Fitting a nanobody to an endonuclease

A tryptophan near the end of the chain is the landmark of this site on an endonuclease from Candidatus Roizmanbacteria. Around it lie hydrophobic side chains, a pair of glutamates and a lysine-rich tail. The binder is a nanobody, and all structures and changes in binding described here come from computation, not experiment.

The target, possibly one domain of the enzyme: MHYFYILRCSGNSLYCGQTTSIGRRIKEHNEDPKKSARYTWGRRPVRLVYFEEYKTLSDVLKRELEVKSWTKKKKELLVESWKAGKK

The starting nanobody: QVQLQESGGGLVQAGGSLRLSCAASGSTSSINYMGWYRQAPGKEREFVAGILSDGFTFYADSVKGRFTISRDNDTVYLQMNSLKPEDTAVYYCAAILSGMVGTPGGLFYWGQGTQVTVSS

Here is the predicted structure of the unmutated complex.
């Protein structure tokens, strides 16, 4: 399975990514300077605030590109819907 | 189709502990995520703790270090320690199934809730 995810960074910014393992990837962002992203390394600690599951790499990459192009406000609406468990 | 049944709520004194359980039935092999949410009177429902199918756990800041989510097969638990009056709420179990591809904010399946009341 492939995951699209959003992290809350220090300073309240958001980071979008994709992975096959959310737990491993969040640990890498917080603890491994070689495997982290430049953006998240400087804004640790980061925490999971949203995710979606996809069966294929192609589908998760499409979603990642789509959401990365959004404004912060639009990303925040997505995060808030997940935190509330909104249908 | 998944049905969720919470149990373990009740009245407890501040500083005490409770353990909530959520039993899932139905198409449970497809569960990707299970979590606990709570709603206090007059407030919006809020996230408490979540566990992914790979065992990764994550928590709201307000409960981190006091609450522990765990999973044993199709049952998810919330161990709540050092309870405070502000933890008083109806606690809901939630699940998201695998194959809910492209559903932003998730199609959550919900339990009916269990009341937790923490007296001072």
């Amino acid at each position: 399975m492939h995951y699209f995810y959003i992290l809350r960074c220090s300073g309240n910014s958001l980071y979008c990514g994709q992975t096959t393992s959310i737990g491993r990837r969040i640990k890498e962002h917080n603890e491994d300077p070689k495997k982290s992203a430049r953006y998240t390394w400087g804004r640790r600690p980061v925490r999971l605030v949203y995710f979606e599951e996809y069966k294929t790499l192609s589908d998760v990459l499409k979603r990642e590109l789509e959401v990365k192009s959004w404004t912060k406000k639009k990303k925040e609406l997505l995060v808030e819907s997940w935190k509330a468990g909104k249908k | 189709q998944v049905q969720l049944q919470e149990s373990g709520g009740g009245l407890v004194q501040a500083g005490g502990s409770l353990r909530l359980s959520c039993a899932a039935s139905g198409s449970t092999s497809s569960i990707n995520y299970m979590g606990w949410y709570r709603q206090a009177p007059g407030k919006e429902r809020e996230f408490v703790a979540g566990i992914l199918s790979d065992g990764f756990t994550f928590y709201a800041d307000s409960v981190k270090g006091r609450f522990t989510i765990s999973r044993d097969n199709d049952t998810v638990y919330l161990q709540m320690n050092s309870l405070k009056p502000e933890d008083t709420a109806v606690y809901y179990c939630a699940a998201i199934l695998s194959g809910m591809v492209g559903t932003p904010g998730g199609l959550f399946y919900w339990g009916q809730g269990t009341q937790v009341t923490v007296s001072s």

Numbering runs sequentially along each chain, not by an antibody scheme. At the start, target Trp82 touches the binder's Tyr33, Phe58 and Phe108, from the loops CDR1, CDR2 and CDR3 respectively, and framework Phe47. Each trial mutates the baseline, the best nanobody so far, and is compared with it.

What happens with F58P/G105W? Prediction: The variant binds more weakly and is set aside. In the baseline, binder Phe58 rests against target Leu48 and Trp82, while the backbone of CDR3's Gly105 hydrogen-bonds to target Tyr50. The variant has no reliable pose, so lost aromatic contact and crowding by tryptophan are only possible explanations.

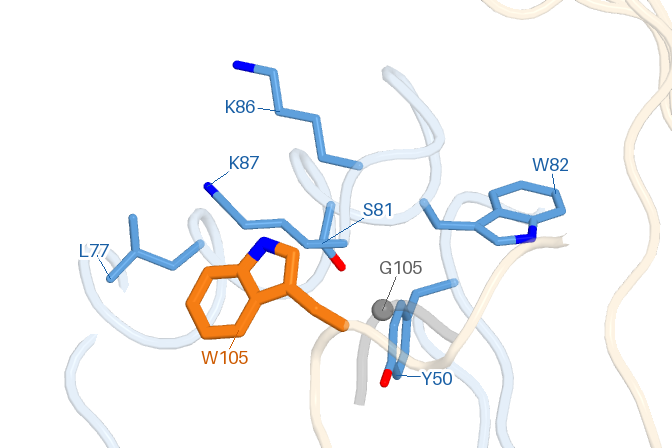
G105W near target Tyr50 and Trp82, with the old side chain gray, the new one orange and target residues blue. These views use one predicted model apiece and draw its polar contacts as dashes; the text goes by what most predictions agree on, which may be fewer bonds.

How does F58D/F108H fare? Prediction: It binds far more weakly, and the baseline stays. Both binder phenylalanines lie against target Trp82, so more polar replacements plausibly strip away some of its hydrophobic cover. The new contacts are unknown, because the variant cannot be placed with confidence.

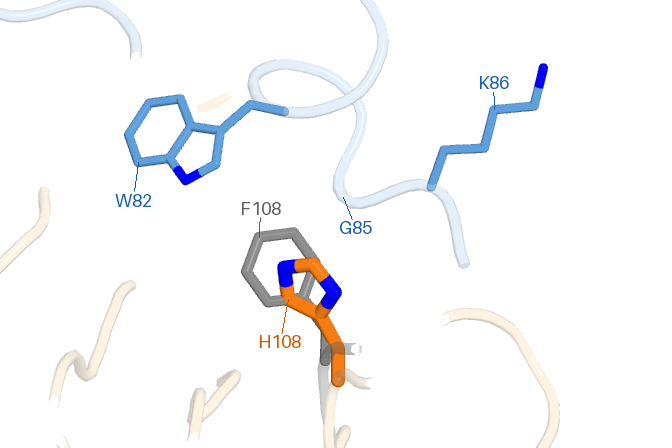
F108H laid onto the baseline pose, beside target Trp82, Gly85 and Lys86.

What does G99D/G105Y do in CDR3? Prediction: This nanobody binds much more weakly and is dropped. Binder Gly99 only grazes target Glu53 and Lys55, and Gly105 meets target Tyr50 through its backbone. No dependable pose emerges. Glycine permits close approaches and unusual turns, either of which a larger residue might prevent.

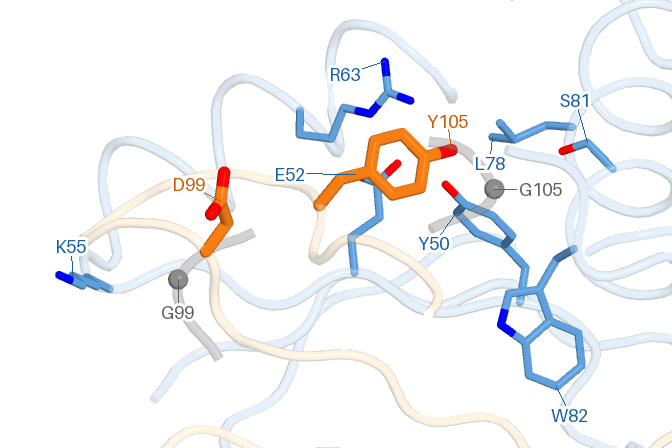
G99D/G105Y laid onto the baseline pose, near target Tyr50, Glu52, Lys55 and Trp82.

What about F58L/I96V? Prediction: The pair binds far more weakly, leaving the baseline unchanged. Binder Phe58 covers target Leu48 and Trp82, while Ile96 in CDR3 just brushes that tryptophan. Both replacements are hydrophobic but smaller, which suggests that size and shape matter, although the variant's placement is too uncertain to confirm it.

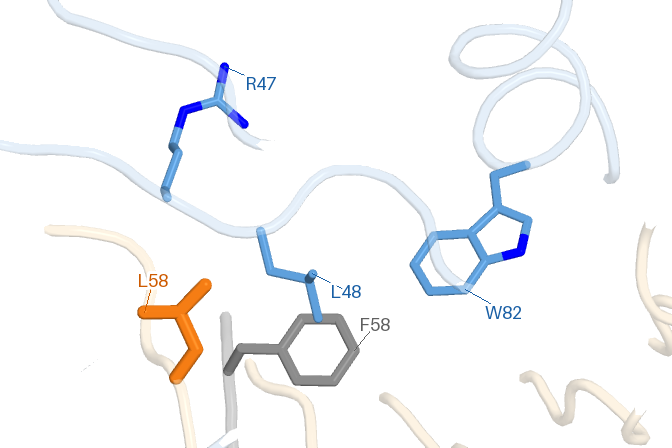
F58L beside target Arg47, Leu48 and Trp82.

Where does L52E/S98T lead? Prediction: The result binds much more weakly and is discarded. Leu52 in the binder's CDR2 nestles against target Ile22 and Phe51, and CDR3's Ser98 hydrogen-bonds to target Glu53. Burying a charge among hydrophobic groups is probably costly, but with two mutations and no trustworthy pose, the cause stays open.

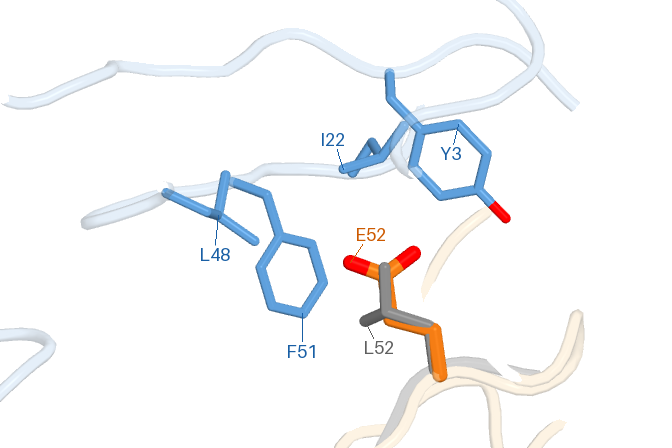
L52E laid onto the baseline pose, among target Tyr3, Ile22, Leu48 and Phe51.

What comes of T103R/L107P in CDR3? Prediction: The variant binds more tightly and becomes the baseline. Binder Thr103 lightly touches target Tyr50 and Glu52, whereas Arg103 grazes only the glutamate. Binder Leu107 has no lasting contact, and Pro107 just reaches target Lys87. Elsewhere, the backbone of binder Gly99 gains a hydrogen bond to target Glu53. The mutated residues' faint contacts explain little, so the benefit may come from the shape of the loop.

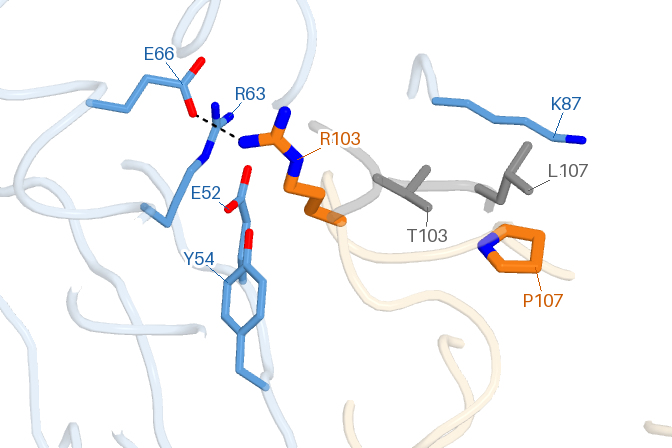
T103R/L107P with target Glu52, Tyr54 and Lys87.

How does binding respond to F56G/G102S? Prediction: The nanobody binds far more weakly, so neither mutation stays. Phe56 in the binder's CDR2 spans target Ile22, Gly23, Ile26 and Leu48, while CDR3's Gly102 skims target Glu53 and Tyr54. Removing such a well-surrounded ring is the likelier cause, though there is no reliable pose to inspect.

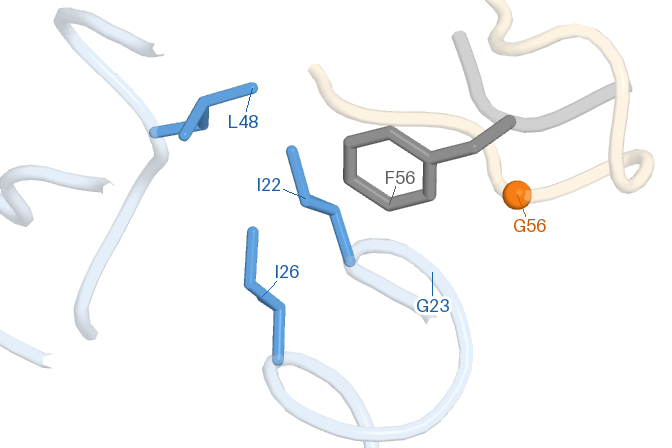
F56G beside target Ile22, Gly23, Ile26 and Leu48.

What does F108D do alone? Prediction: It binds far more tightly, giving a new baseline. Binder Phe108 lies against target Trp82 and Gly85, and Asp108 trades that packing for a salt bridge to target Lys87. Binder Pro107 also settles against target Gly85, and binder Asn32 regains a hydrogen bond to target Tyr3. Beside a positively charged tail, a short acidic side chain appears to be worth more than another ring on the tryptophan.

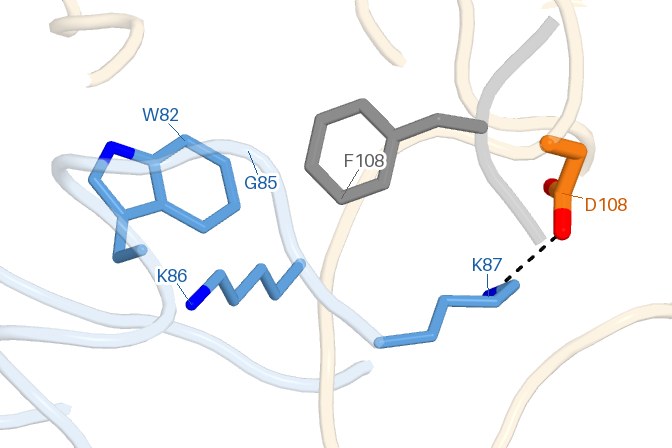
F108D with target Trp82, Gly85, Lys86 and Lys87.

And I96F? Prediction: This variant binds more weakly and is not kept. Binder residue 96 now presses on target Trp82 as either isoleucine or phenylalanine. With the ring, binder Tyr37 and Gly106 gain hydrogen bonds to the target backbone, but binder Glu44 loses a salt bridge to target Lys86 and binder Phe56 leaves target Leu48. The extra bulk may shift the wider interface.

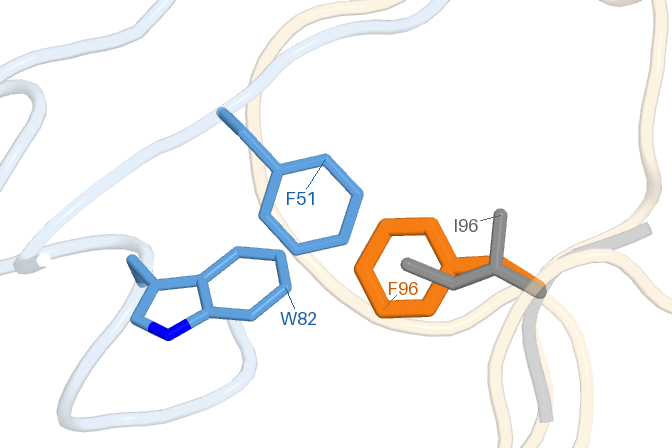
I96F beside target Phe51 and Trp82.

What follows from Y33F/G102A? Prediction: The nanobody binds more tightly, and both mutations join the baseline. Binder residue 33 sheds its hydroxyl but keeps its ring against target Phe51 and Trp82, while Ala102 gives up glycine's faint contacts. Binder Tyr37 and Asp54 gain hydrogen bonds to the backbone of target Trp82 and Gly23, respectively, as binder Asn32 loses its bond to target Tyr3. A less polar ring may suit this patch, but neither mutation is tested alone.

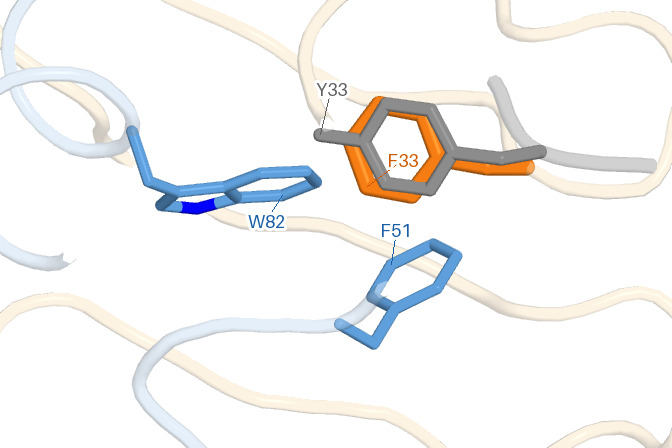
Y33F beside target Phe51 and Trp82.

How does V101T/D108F compare? Prediction: It binds more weakly, so the baseline holds. Binder residue 101 in CDR3 makes no stable contact in either form. Phe108 lies against target Trp82, Gly85 and Lys87 but cannot form the salt bridge. Binder Pro104 gains contact with target Glu52, while Pro107 slips off target Gly85. The lost charge pair is the probable cause.

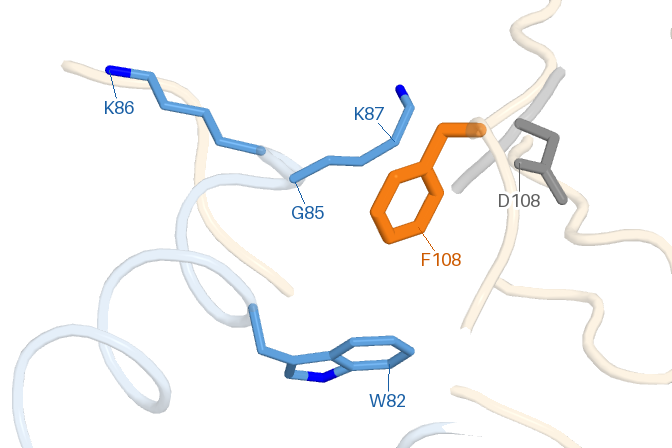
D108F with target Trp82, Gly85, Lys86 and Lys87.

What is the effect of R103Y/P107Y? Prediction: The variant binds much more weakly and is left behind. In the baseline, binder Arg103 barely reaches target Lys87, and Pro107 sits against target Gly85. Two large rings and the loss of proline's rigidity could reshape CDR3, but no convincing pose is available to show it.

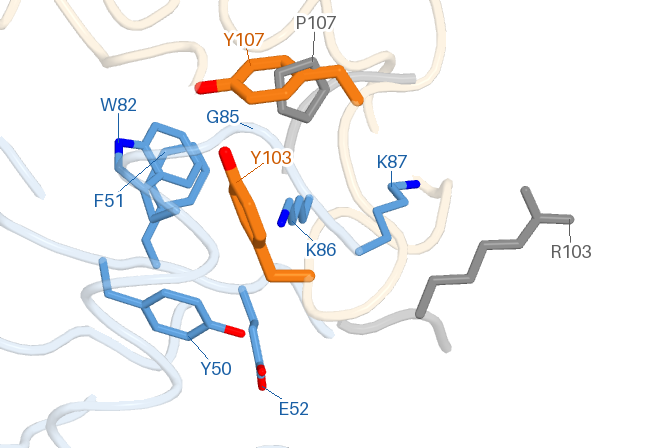
R103Y/P107Y laid onto the baseline pose, near target Tyr50, Glu52, Gly85 and Lys87.

What happens with S98D? Prediction: The nanobody binds more weakly, and serine stays. Binder Ser98 hydrogen-bonds to target Glu53. Asp98 touches target Met1 instead and brings its negative charge close to that glutamate, which likely turns an attraction into a repulsion.

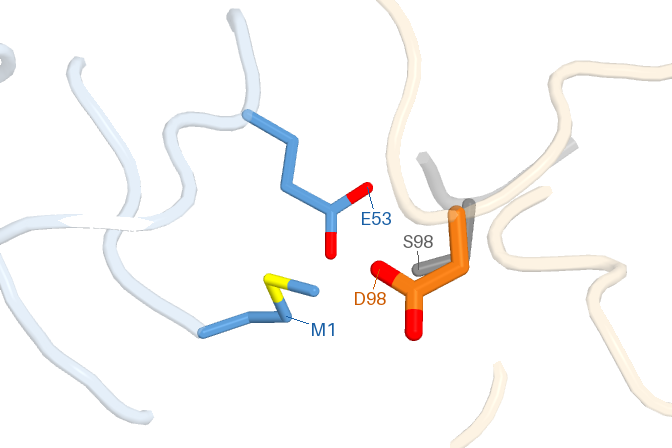
S98D beside target Met1 and Glu53.

What about L97H/S98H? Prediction: It binds about as tightly as the baseline, which is retained. In CDR3, binder Leu97 grazes target Glu53, and His97 has no persistent contact. His98 keeps the hydrogen bond to target Glu53 and also leans against it, suggesting that another hydrogen-bond donor can stand in for serine.

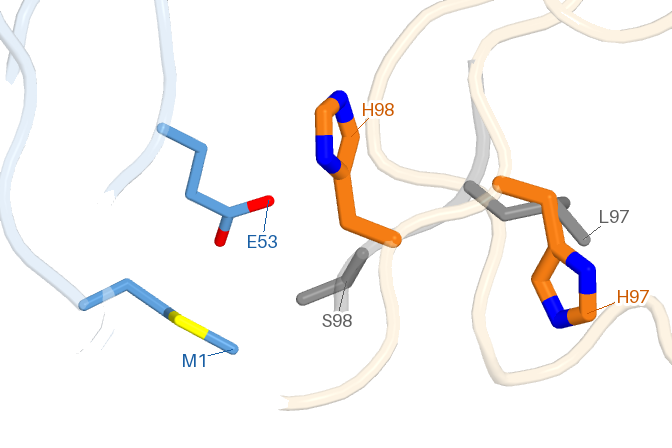
L97H/S98H beside target Met1 and Glu53.

How does S98T/D108I turn out? Prediction: This pair binds far more weakly and is dropped. Binder Thr98 preserves the bond to target Glu53, but Ile108 exchanges the salt bridge for contact with target Gly85. Binder Gly105 loses its bond to target Tyr50, Pro107 leaves target Gly85, and Asn32 switches its hydrogen bond from target Glu53 to Tyr3. Losing aspartate seems the larger problem, although threonine may contribute.

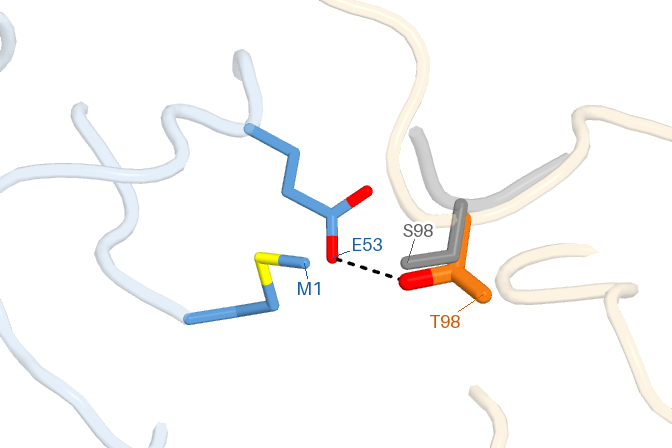
S98T beside target Met1 and Glu53.

What does F33P do? Prediction: The variant binds much more weakly, so phenylalanine remains. Binder Phe33 bridges target Phe51 and Trp82, whereas proline reaches only Phe51. Among other shifts, binder Glu44 loses its salt bridge to target Lys86, and Asp54 its bond to target Gly23. Proline is probably too small to span the patch and may also distort CDR1.

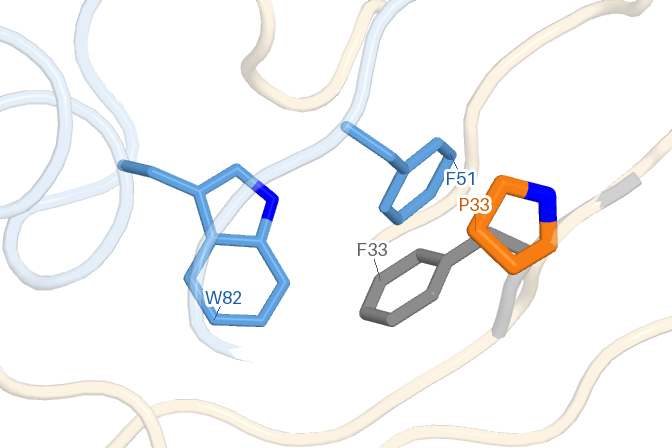
F33P beside target Phe51 and Trp82.

Where does F56Y/P107N lead? Prediction: It binds far more weakly and is not adopted. Binder Tyr56 keeps phenylalanine's contacts with target Gly23, Ile26 and Leu48 but loses Ile22. Where binder Pro107 rests on target Gly85, Asn107 only brushes Gly85 and Lys87, and binder Gly105 loses its bond to target Tyr50. The added hydroxyl, a looser CDR3 or both could be responsible.

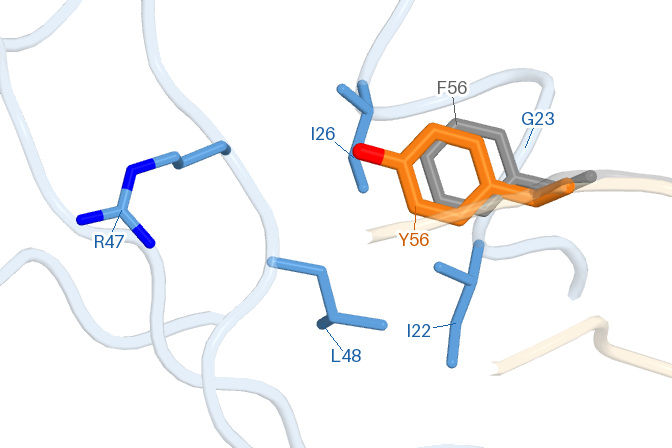
F56Y among target Ile22, Gly23, Ile26 and Leu48.

The best design overall carries Y33F/G102A/T103R/L107P/F108D. Its interface is modelled with confidence, and it is predicted to bind far more tightly than the starting nanobody.

Its sequence: QVQLQESGGGLVQAGGSLRLSCAASGSTSSINFMGWYRQAPGKEREFVAGILSDGFTFYADSVKGRFTISRDNDTVYLQMNSLKPEDTAVYYCAAILSGMVARPGGPDYWGQGTQVTVSS

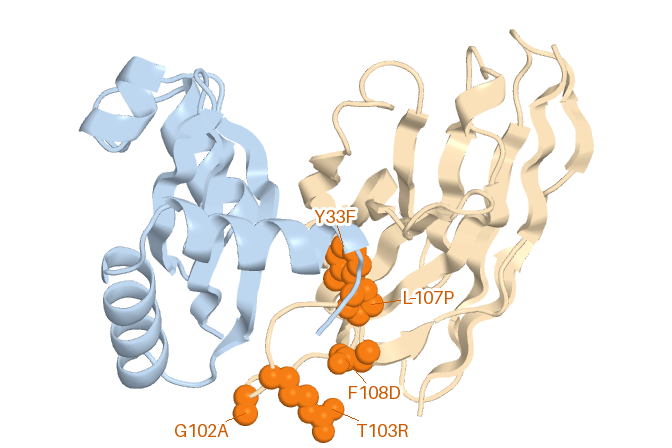
The final complex, with the target pale blue, the binder pale orange and side chains that differ from the start as orange spheres.

The predictions favor a binder that covers target Trp82, Phe51, Leu48 and Ile22 with closely fitted hydrophobic side chains. That means phenylalanine at binder positions 33, 56 and 58, with Leu52, Ile96 and framework Phe47 alongside. Other framework residues, Tyr37, Glu44, Arg45 and Trp110, hold the target's C-terminal stretch in the model, though no trial tests them.

Around that core, the predictions favor complementary polar partners. The clearest is binder Asp108 facing target Lys87, the only mutation to give a large predicted gain by itself. Binder position 98 suits a hydrogen-bond donor for target Glu53. Binder Gly105 and Pro107 appear to help CDR3 lie against target Tyr50 and Gly85, though that evidence comes from paired mutations.

The changes to avoid, by the same predictions, are shrinking or charging the binder's hydrophobic core, enlarging position 96 to a ring, putting bulky residues at 105, placing an acid at 98, and giving up the acid at 108.